User: Here are the two sequences.
Target, a TIR domain-containing protein known from metagenomes: MNLSEGPIDIELLKRKMAGAHSLLIMLSNEYIEGMKDPEDEYHLGLNVQIQQAAKGEQDVYLLIRRPIEKDNFSLVMDMLAGSRLKTIVFFDPEDKEDTEMATRIIRFAMASWA
Starting binder, a nanobody: EVQLQASGGGFVQPGGSLRLSCAASGATLSTGSMGWFRQAPGKEREFVSAIRSYPVDFHYYADSVKGRFTISRDNSKNTVYLQMNSLRAEDTATYYCAWGRAFLLGGNYPYWGQGTQVTVSS

Here is the predicted structure of the unmutated complex.
Amino acid sequence: MNLSEGPIDIELLKRKMAGAHSLLIMLSNEYIEGMKDPEDEYHLGLNVQIQQAAKGEQDVYLLIRRPIEKDNFSLVMDMLAGSRLKTIVFFDPEDKEDTEMATRIIRFAMASWA
Amino acid sequence: EVQLQASGGGFVQPGGSLRLSCAASGATLSTGSMGWFRQAPGKEREFVSAIRSYPVDFHYYADSVKGRFTISRDNSKNTVYLQMNSLRAEDTATYYCAWGRAFLLGGNYPYWGQGTQVTVSS
Repeated sequence: MNLSEGPIDIELLKRKMAGAHSLLIMLSNEYIEGMKDPEDEYHLGLNVQIQQAAKGEQDVYLLIRRPIEKDNFSLVMDMLAGSRLKTIVFFDPEDKEDTEMATRIIRFAMASWA
Repeated sequence: EVQLQASGGGFVQPGGSLRLSCAASGATLSTGSMGWFRQAPGKEREFVSAIRSYPVDFHYYADSVKGRFTISRDNSKNTVYLQMNSLRAEDTATYYCAWGRAFLLGGNYPYWGQGTQVTVSS
């Protein structure tokens, strides 16, 4: 249930994710493009999140900002093969009601943990 | 007032095929996600497959049915289909369709159709 944005301490991120019961990963075209580019500030952080999710050890929830390109979405879904994917919610960040609804759906879906 | 009508169930021998349909009214399939779930007697309801067209075309299958079942949709009929091939005894269940704005593999959809029975037996 951990989110990190921007450049981060990779070792701290790895420790936090290893202890989490669920993983919430926020995605957008910009984040996914950054994941592909070693010089981008999001490259390591998002890659670590996706790699942890792909291990299949935690429930995975995706919160995806619209618009989203099909090729970027397909790439992430391929990388998440083997994951325990539970929920995907798409939302428009320019629409406050849509954003609030998406947040409630994700929070409700993630309510279970041990 | 979303209404979903599931149909197409029946009796079939192992290895046979069936095609389920879920016709929607009061909802446009292109604005949400449609899922198929199934429940056998004495078991919990489980995810089978789901499809969505916006913002991207996407479909997903439970591992237990991947390669045997195919989900598709016909927007002109506002209907989603589940083609079930190579059926096995363990596919015997009541099959339900559901609709909602989120892609929900855990089955917490707000709208559900009535079930259609699939029985695979010699």
Where does the nanobody sit, and what holds it there?

Model: It sits on a largely greasy face of the target. A strand, Thr87 to Phe90, runs through the middle, with Lys70, Phe73 and Met77 on a helix to one side and Met101 and Ile105 on another helix. Arg66 and Ile68 lie in a nearby loop. The binder's second loop (Arg52 to Phe58) covers Arg66, Ile68, Phe90 and the first helix, while its third loop (Arg101 to Leu105) runs along the strand. Numbers simply count along each chain. The structures and the outcomes are all computed, not measured, so every statement about binding here is a prediction.

User: Start with the third loop. The binder's Phe103 packs on the target's Ile88 and pairs with it backbone to backbone. What does isoleucine in place of Phe103 do?

Model: This mutant is more likely to bind, by the model, and it becomes the baseline. Ile103 keeps both the packing and the backbone pairing with Ile88, and the binder's Gly106 gains a backbone hydrogen bond with the target's Lys86. A likely reason is that a compact aliphatic side chain suits aliphatic Ile88 at least as well as a large ring.

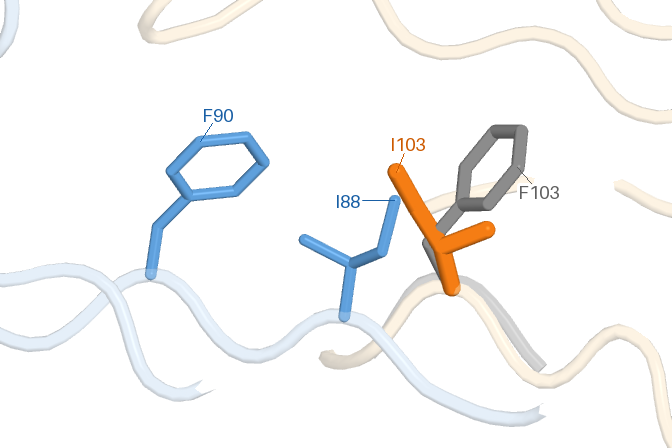
Isoleucine in place of the binder's Phe103, near the target's Ile88 and Phe90, with the old side chain gray, the new one orange and the target blue. Only one of the repeated predictions is pictured each time, with dashes for its possible hydrogen bonds; the text goes by what most predictions agree on, which may be fewer bonds.

User: In the second loop, Pro55 touches the target's Arg66, Ile68 and Phe90. What about isoleucine in place of Pro55?

Model: That change is computed to be strongly unfavorable, so proline stays. The model can't settle on a placement for this mutant, which leaves no new contacts to read. Isoleucine is also greasy, so lost hydrophobicity is a poor explanation. Perhaps the stiffness that proline's ring gives the loop matters here.

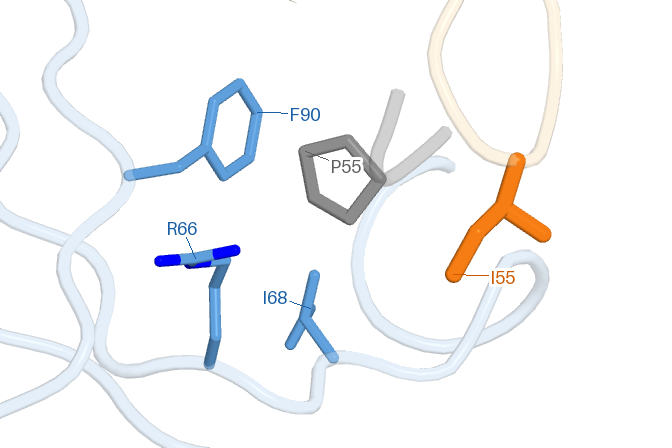
Isoleucine in place of the binder's Pro55, laid onto the earlier design's pose beside the target's Arg66, Ile68 and Phe90.

User: Leu105, in the third loop, packs on the target's Leu85 and Lys86, and its backbone pairs with Lys86. Does glutamate in place of Leu105 work, given that lysine?

Model: By the model, the mutant is far less likely to bind, and the baseline is unchanged. Its pose is too uncertain for contacts to be assigned. The probable problem is a charged side chain where a greasy one had rested on Leu85; having a lysine close by does not appear to make up for it.

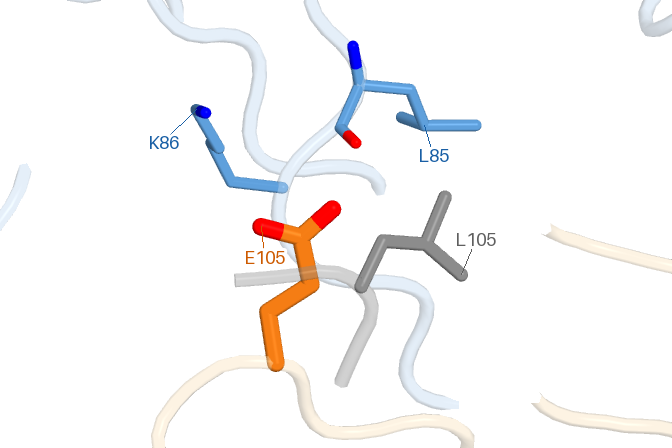
Glutamate in place of the binder's Leu105, near the target's Leu85 and Lys86.

User: Arg52, at the start of the second loop's contacts, lies against the target's Phe90. What happens with glutamate in place of Arg52?

Model: The change is computed to be highly unfavorable, and Arg52 is kept. Again the model offers no dependable pose. Glutamate is shorter than arginine and carries the opposite charge, so it may cover the Phe90 ring less well, though without a pose that remains a guess.

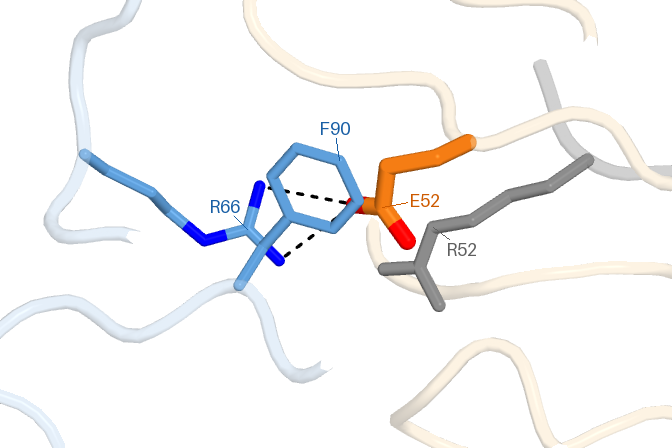
Glutamate in place of the binder's Arg52, near the target's Arg66 and Phe90.

User: Now a double mutant: phenylalanine in place of Leu29, in the first loop, and glutamine in place of Arg101, in the third. In the baseline Leu29 has no lasting contact with the target, while Arg101 packs on Glu97 and Met101 and forms salt bridges with Glu97 and Asp98.

Model: Together the two changes are computed to be favorable, and both go into the new baseline. The contacts don't explain why. Phe29 still has no steady contact with the target, Gln101 only grazes Met101 and Ile105, the salt bridges are gone, and so is Gly106's backbone bond with Lys86. Nor can the gain be assigned to either change, since they were made together. What it does suggest is that those salt bridges are not essential.

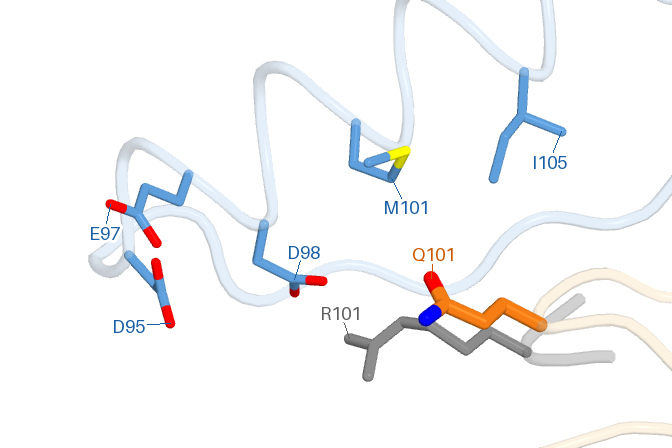
Glutamine in place of the binder's Arg101, near the target's Glu97, Asp98, Met101 and Ile105.

User: Back in the second loop, Tyr54 packs on the target's Arg66 and hydrogen-bonds to it. What about leucine in place of Tyr54?

Model: The mutant is less likely to bind, by the model, so Tyr54 remains. Leu54 makes no steady contact with the target. That fits its chemistry: leucine has neither the hydroxyl group nor the aromatic ring that tyrosine can offer an arginine.

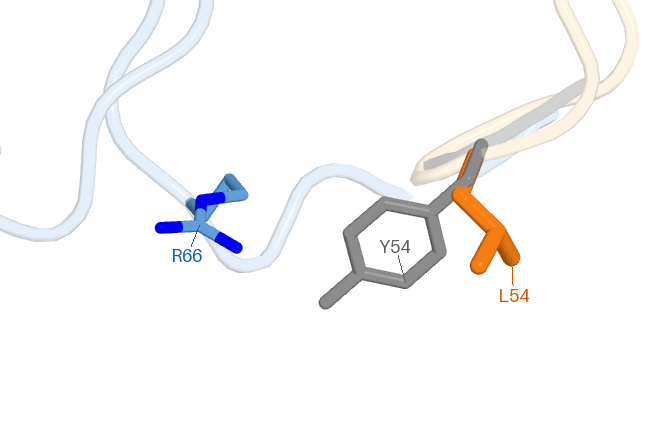
Leucine in place of the binder's Tyr54, near the target's Arg66.

User: Pro55 still covers Arg66, Ile68 and Phe90. Would valine in place of Pro55, smaller than isoleucine, behave differently?

Model: No; it too is computed to be severely unfavorable, and the baseline keeps Pro55. This pose is also unreliable, so the contacts say nothing. Two aliphatic side chains of different size have now failed here in the predictions, which is consistent with proline's rigidity being the useful feature.

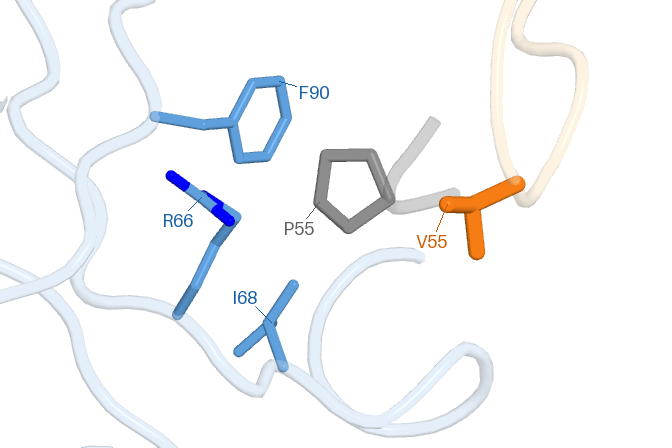
Valine in place of the binder's Pro55, laid onto the earlier design's pose beside the target's Arg66, Ile68 and Phe90.

User: Another pair: glycine in place of Arg52, which packs on the target's Phe90, and valine in place of Leu104, which packs on Thr87 from the third loop.

Model: By the model, this double mutant is much less likely to bind, and neither change is kept. No trustworthy pose comes out, and the pair can't be separated. Glycine has no side chain to lay on Phe90, which may contribute, but valine's share is unknown.

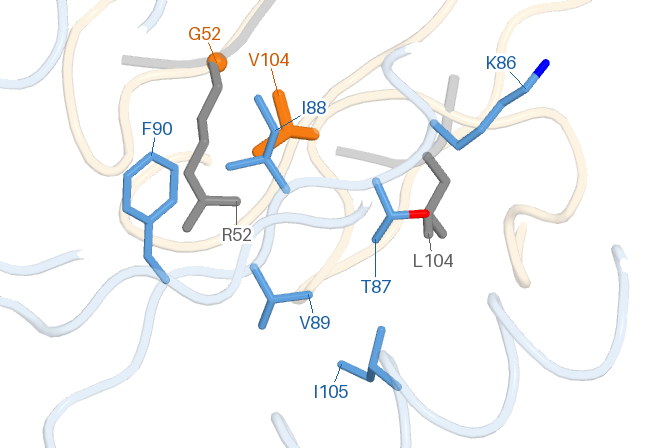
Glycine in place of the binder's Arg52 and valine in place of its Leu104, laid onto the earlier design's pose near the target's Thr87 and Phe90.

User: Take Leu104 alone, then, with its packing on Thr87. What does tyrosine in place of Leu104 do?

Model: The change is computed to be favorable, and this mutant is the new baseline. Tyr104 packs on Thr87 and also on the target's Ile105. Elsewhere, the binder's Tyr60 now packs on Met77, and Gly106 regains its backbone bond with Lys86. The larger side chain probably helps by covering more of the target.

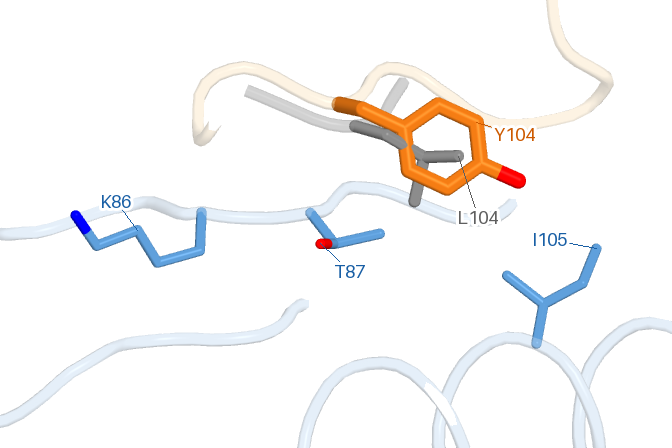
Tyrosine in place of the binder's Leu104, near the target's Lys86, Thr87 and Ile105.

User: On that baseline, consider isoleucine in place of Pro55, which touches Arg66, Ile68 and Phe90, together with valine in place of Ile103, which packs on Ile88 and pairs with its backbone.

Model: The pair is far less likely to bind, by the model, and the baseline stands. With no confident placement, there are no contacts to compare. Isoleucine at 55 had the same fate on its own, so it could account for this result, and valine at 103 remains untested in isolation.

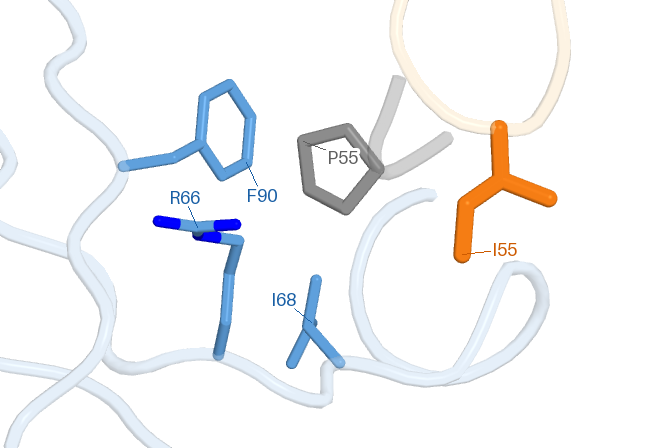
Isoleucine in place of the binder's Pro55, laid onto the earlier design's pose beside the target's Arg66, Ile68 and Phe90.

User: Further along the second loop, Val56 packs on Lys70, Phe73 and Phe90, and Phe58 packs on Phe73 and Met77. What about proline in place of Val56 with leucine in place of Phe58?

Model: Together they are computed to be very unfavorable, so both originals stay. Pro56 keeps only Lys70. Leu58 shifts to Lys70, Phe73 and Phe90, giving up Met77. The neighbors suffer too: Tyr54 loses its hydrogen bond to Arg66, and Pro55 its packing on Ile68 and Phe90. The whole loop seems to resettle, and the blame can't be divided between the changes.

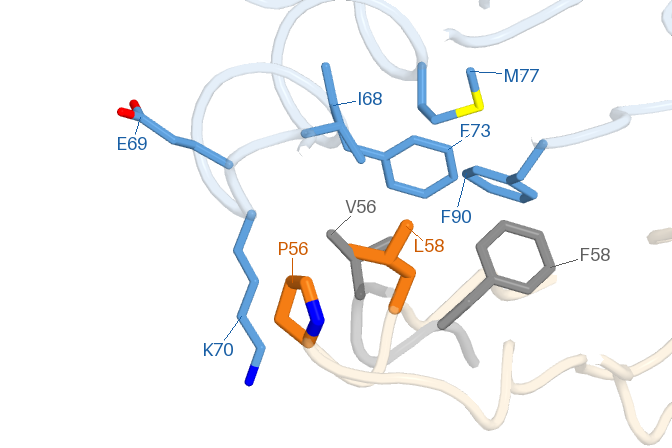
Proline in place of the binder's Val56 and leucine in place of its Phe58, near the target's Lys70, Phe73, Met77 and Phe90.

User: What if position 55 gets a large aromatic instead, with tryptophan in place of Pro55 and its contacts to Arg66, Ile68 and Phe90?

Model: That mutant is also far less likely to bind, by the model; Pro55 is retained. Here the contacts can be read. Trp55 does pack on Ile68 and Phe90, but Val56 loses Phe73 and Phe90, and Phe58 loses Met77. The bulk of tryptophan probably pushes its neighbors off the surface.

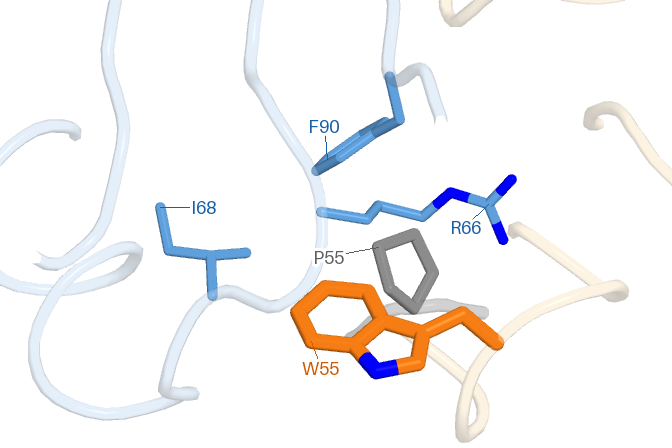
Tryptophan in place of the binder's Pro55, near the target's Arg66, Ile68 and Phe90.

User: And tyrosine in place of Val56, the residue on Lys70, Phe73 and Phe90?

Model: It is computed to be markedly unfavorable, and valine stays in the baseline. Tyr56 holds on to Lys70 and Phe73 but loses Phe90, while Pro55 next to it lets go of Ile68. The likely cause is size: a small side chain fits between these contacts better than a large ring.

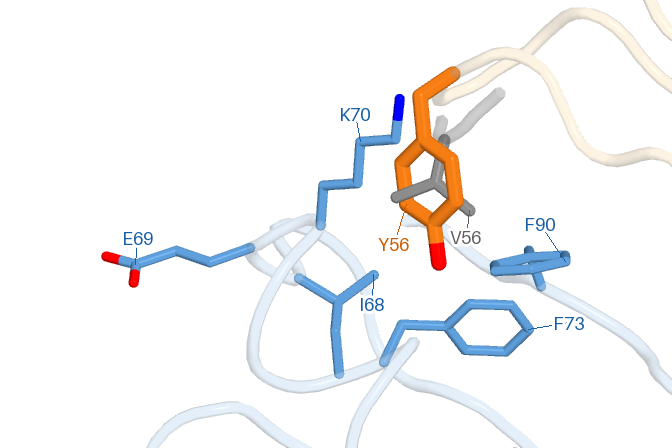
Tyrosine in place of the binder's Val56, near the target's Lys70, Phe73 and Phe90.

User: Next, glutamate in place of Tyr54, which packs on and hydrogen-bonds to Arg66, combined with phenylalanine in place of Ile103, which packs on and pairs with Ile88. Glutamate could attract that arginine.

Model: Even so, the double mutant is much less likely to bind, by the model, and neither change is carried on. Glu54 finds no steady contact, despite its charge being opposite to Arg66's. Phe103 keeps its pairing with Ile88 and packs on both Ile88 and Phe90, and the backbone of the binder's Asp57 gains a hydrogen bond to Lys70. Losing Tyr54's contacts may outweigh those gains, but the two changes weren't separated.

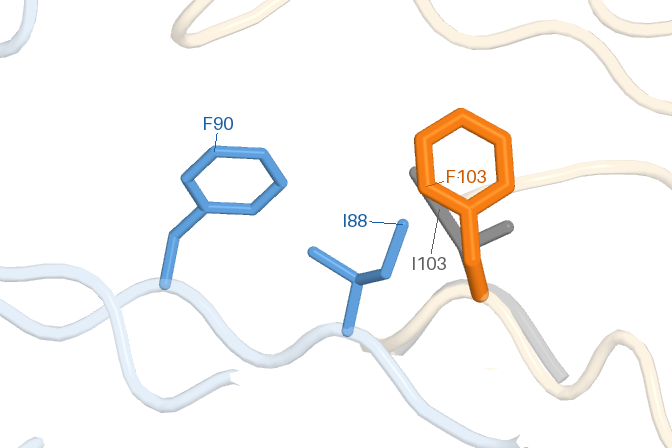
Phenylalanine in place of the binder's Ile103, near the target's Ile88 and Phe90.

User: At the end of the third loop, how about alanine in place of Leu105, which packs on Leu85 and Lys86 and pairs with Lys86, plus arginine in place of Gly106, whose backbone also bonds with Lys86?

Model: The pair is computed to be extremely unfavorable, and the baseline doesn't move. The pose is not reliable enough to show contacts. Alanine offers less greasy surface, and arginine brings bulk and a positive charge close to a lysine; either could hurt, and nothing here tells which does.

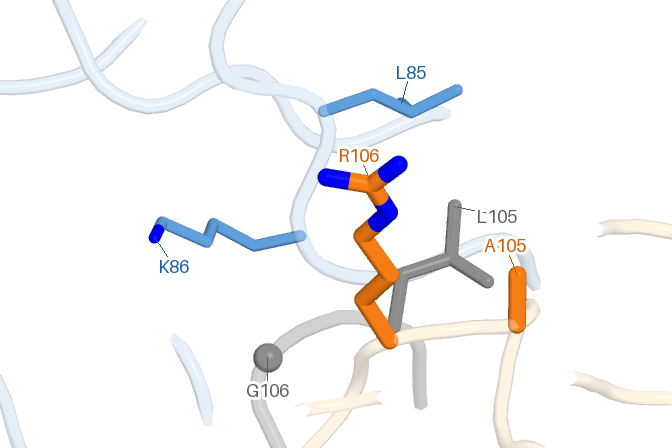
Alanine in place of the binder's Leu105 and arginine in place of its Gly106, laid onto the earlier design's pose near the target's Leu85 and Lys86.

User: Then a gentler swap at the same place: isoleucine in place of Leu105, with its packing on Leu85 and Lys86 and its backbone pairing.

Model: This mutant is about as likely to bind as the baseline, by the model, so leucine is simply kept. The binder's Ile105 repeats every contact Leu105 made, and Gln101 now packs on the target's Met101. The two side chains are similar in size and greasiness, which fits the even result.

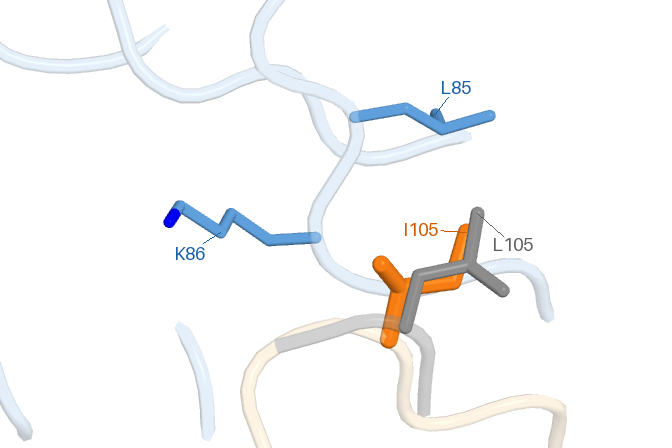
Isoleucine in place of the binder's Leu105, near the target's Leu85 and Lys86.

User: The binder's Ala102 packs on the target's Val89. Could phenylalanine in place of Ala102 reach more of the surface?

Model: It reaches more, yet the change is computed to be deeply unfavorable, and Ala102 stays. Phe102 packs on the target's Val89, Met101, Ala102 and Ile105, but Tyr104 loses its own packing on Ile105. Crowding by the large ring is a reasonable guess, though the contact changes alone hardly account for so large a drop.

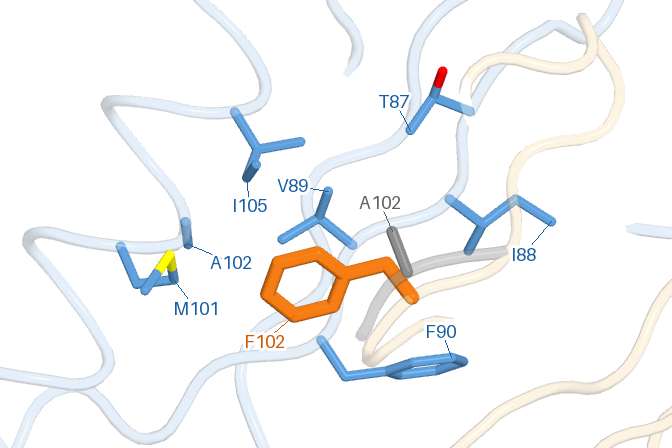
Phenylalanine in place of the binder's Ala102, near the target's Val89, Met101, Ala102 and Ile105.

User: Phe58 packs on Phe73 and Met77. What does leucine in place of Phe58 do by itself?

Model: It is less likely to bind, by the model, and Phe58 is kept. Leu58 still packs on Phe73 but no longer on Met77, and Val56 loses Lys70. Leucine is smaller and has no ring, so it probably covers this helix less fully.

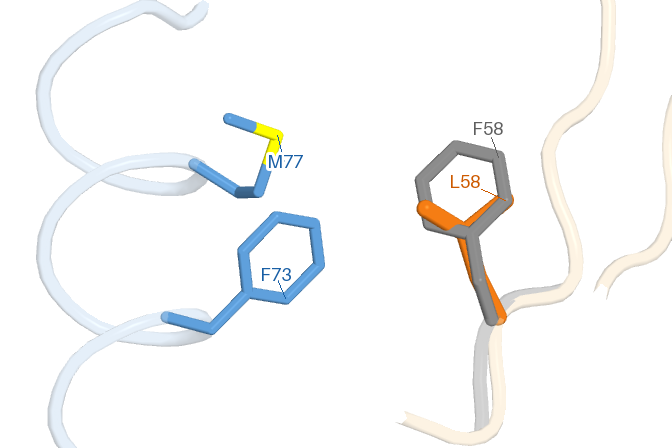
Leucine in place of the binder's Phe58, near the target's Phe73 and Met77.

User: Which design is the best overall, then?

Model: It is the baseline reached with tyrosine at 104, which also carries phenylalanine at 29, glutamine at 101 and isoleucine at 103. By the model, it is far more likely to bind than the starting nanobody.
Best design: EVQLQASGGGFVQPGGSLRLSCAASGATFSTGSMGWFRQAPGKEREFVSAIRSYPVDFHYYADSVKGRFTISRDNSKNTVYLQMNSLRAEDTATYYCAWGQAIYLGGNYPYWGQGTQVTVSS

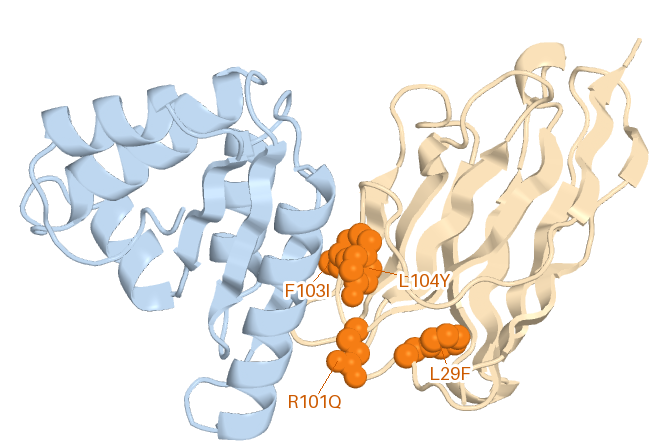
The whole final complex, with the target pale blue, the binder pale orange and the side chains that differ from the start shown as orange spheres.

User: What does this target want from a binder?

Model: The predictions favor a snug, mostly greasy fit with a few polar contacts at the edges. In the second loop, keep Pro55 on Ile68 and Phe90: isoleucine, valine and tryptophan all fare much worse there. Val56 should stay small, since tyrosine displaces contacts; proline was tried only alongside another change. Phe58 suits Phe73 and Met77 better than leucine does. Tyr54 is the partner for Arg66, where leucine falls short and glutamate fails in a pair. Arg52 belongs over Phe90; glutamate does badly, as does glycine in a pair.

In the third loop, position 103 favors isoleucine over phenylalanine beside Ile88, and position 104 favors tyrosine, which spans Thr87 and Ile105. Position 105 needs a mid-sized aliphatic, leucine or isoleucine, against Leu85, and not a charge. Position 102 should stay small, as alanine is. Arg101's salt bridges look dispensable, though that rests on a paired change. Above all, avoid bulk or charge in the tightly packed positions, and don't judge a change by its own new contacts alone: several mutants gain some while their neighbors lose others.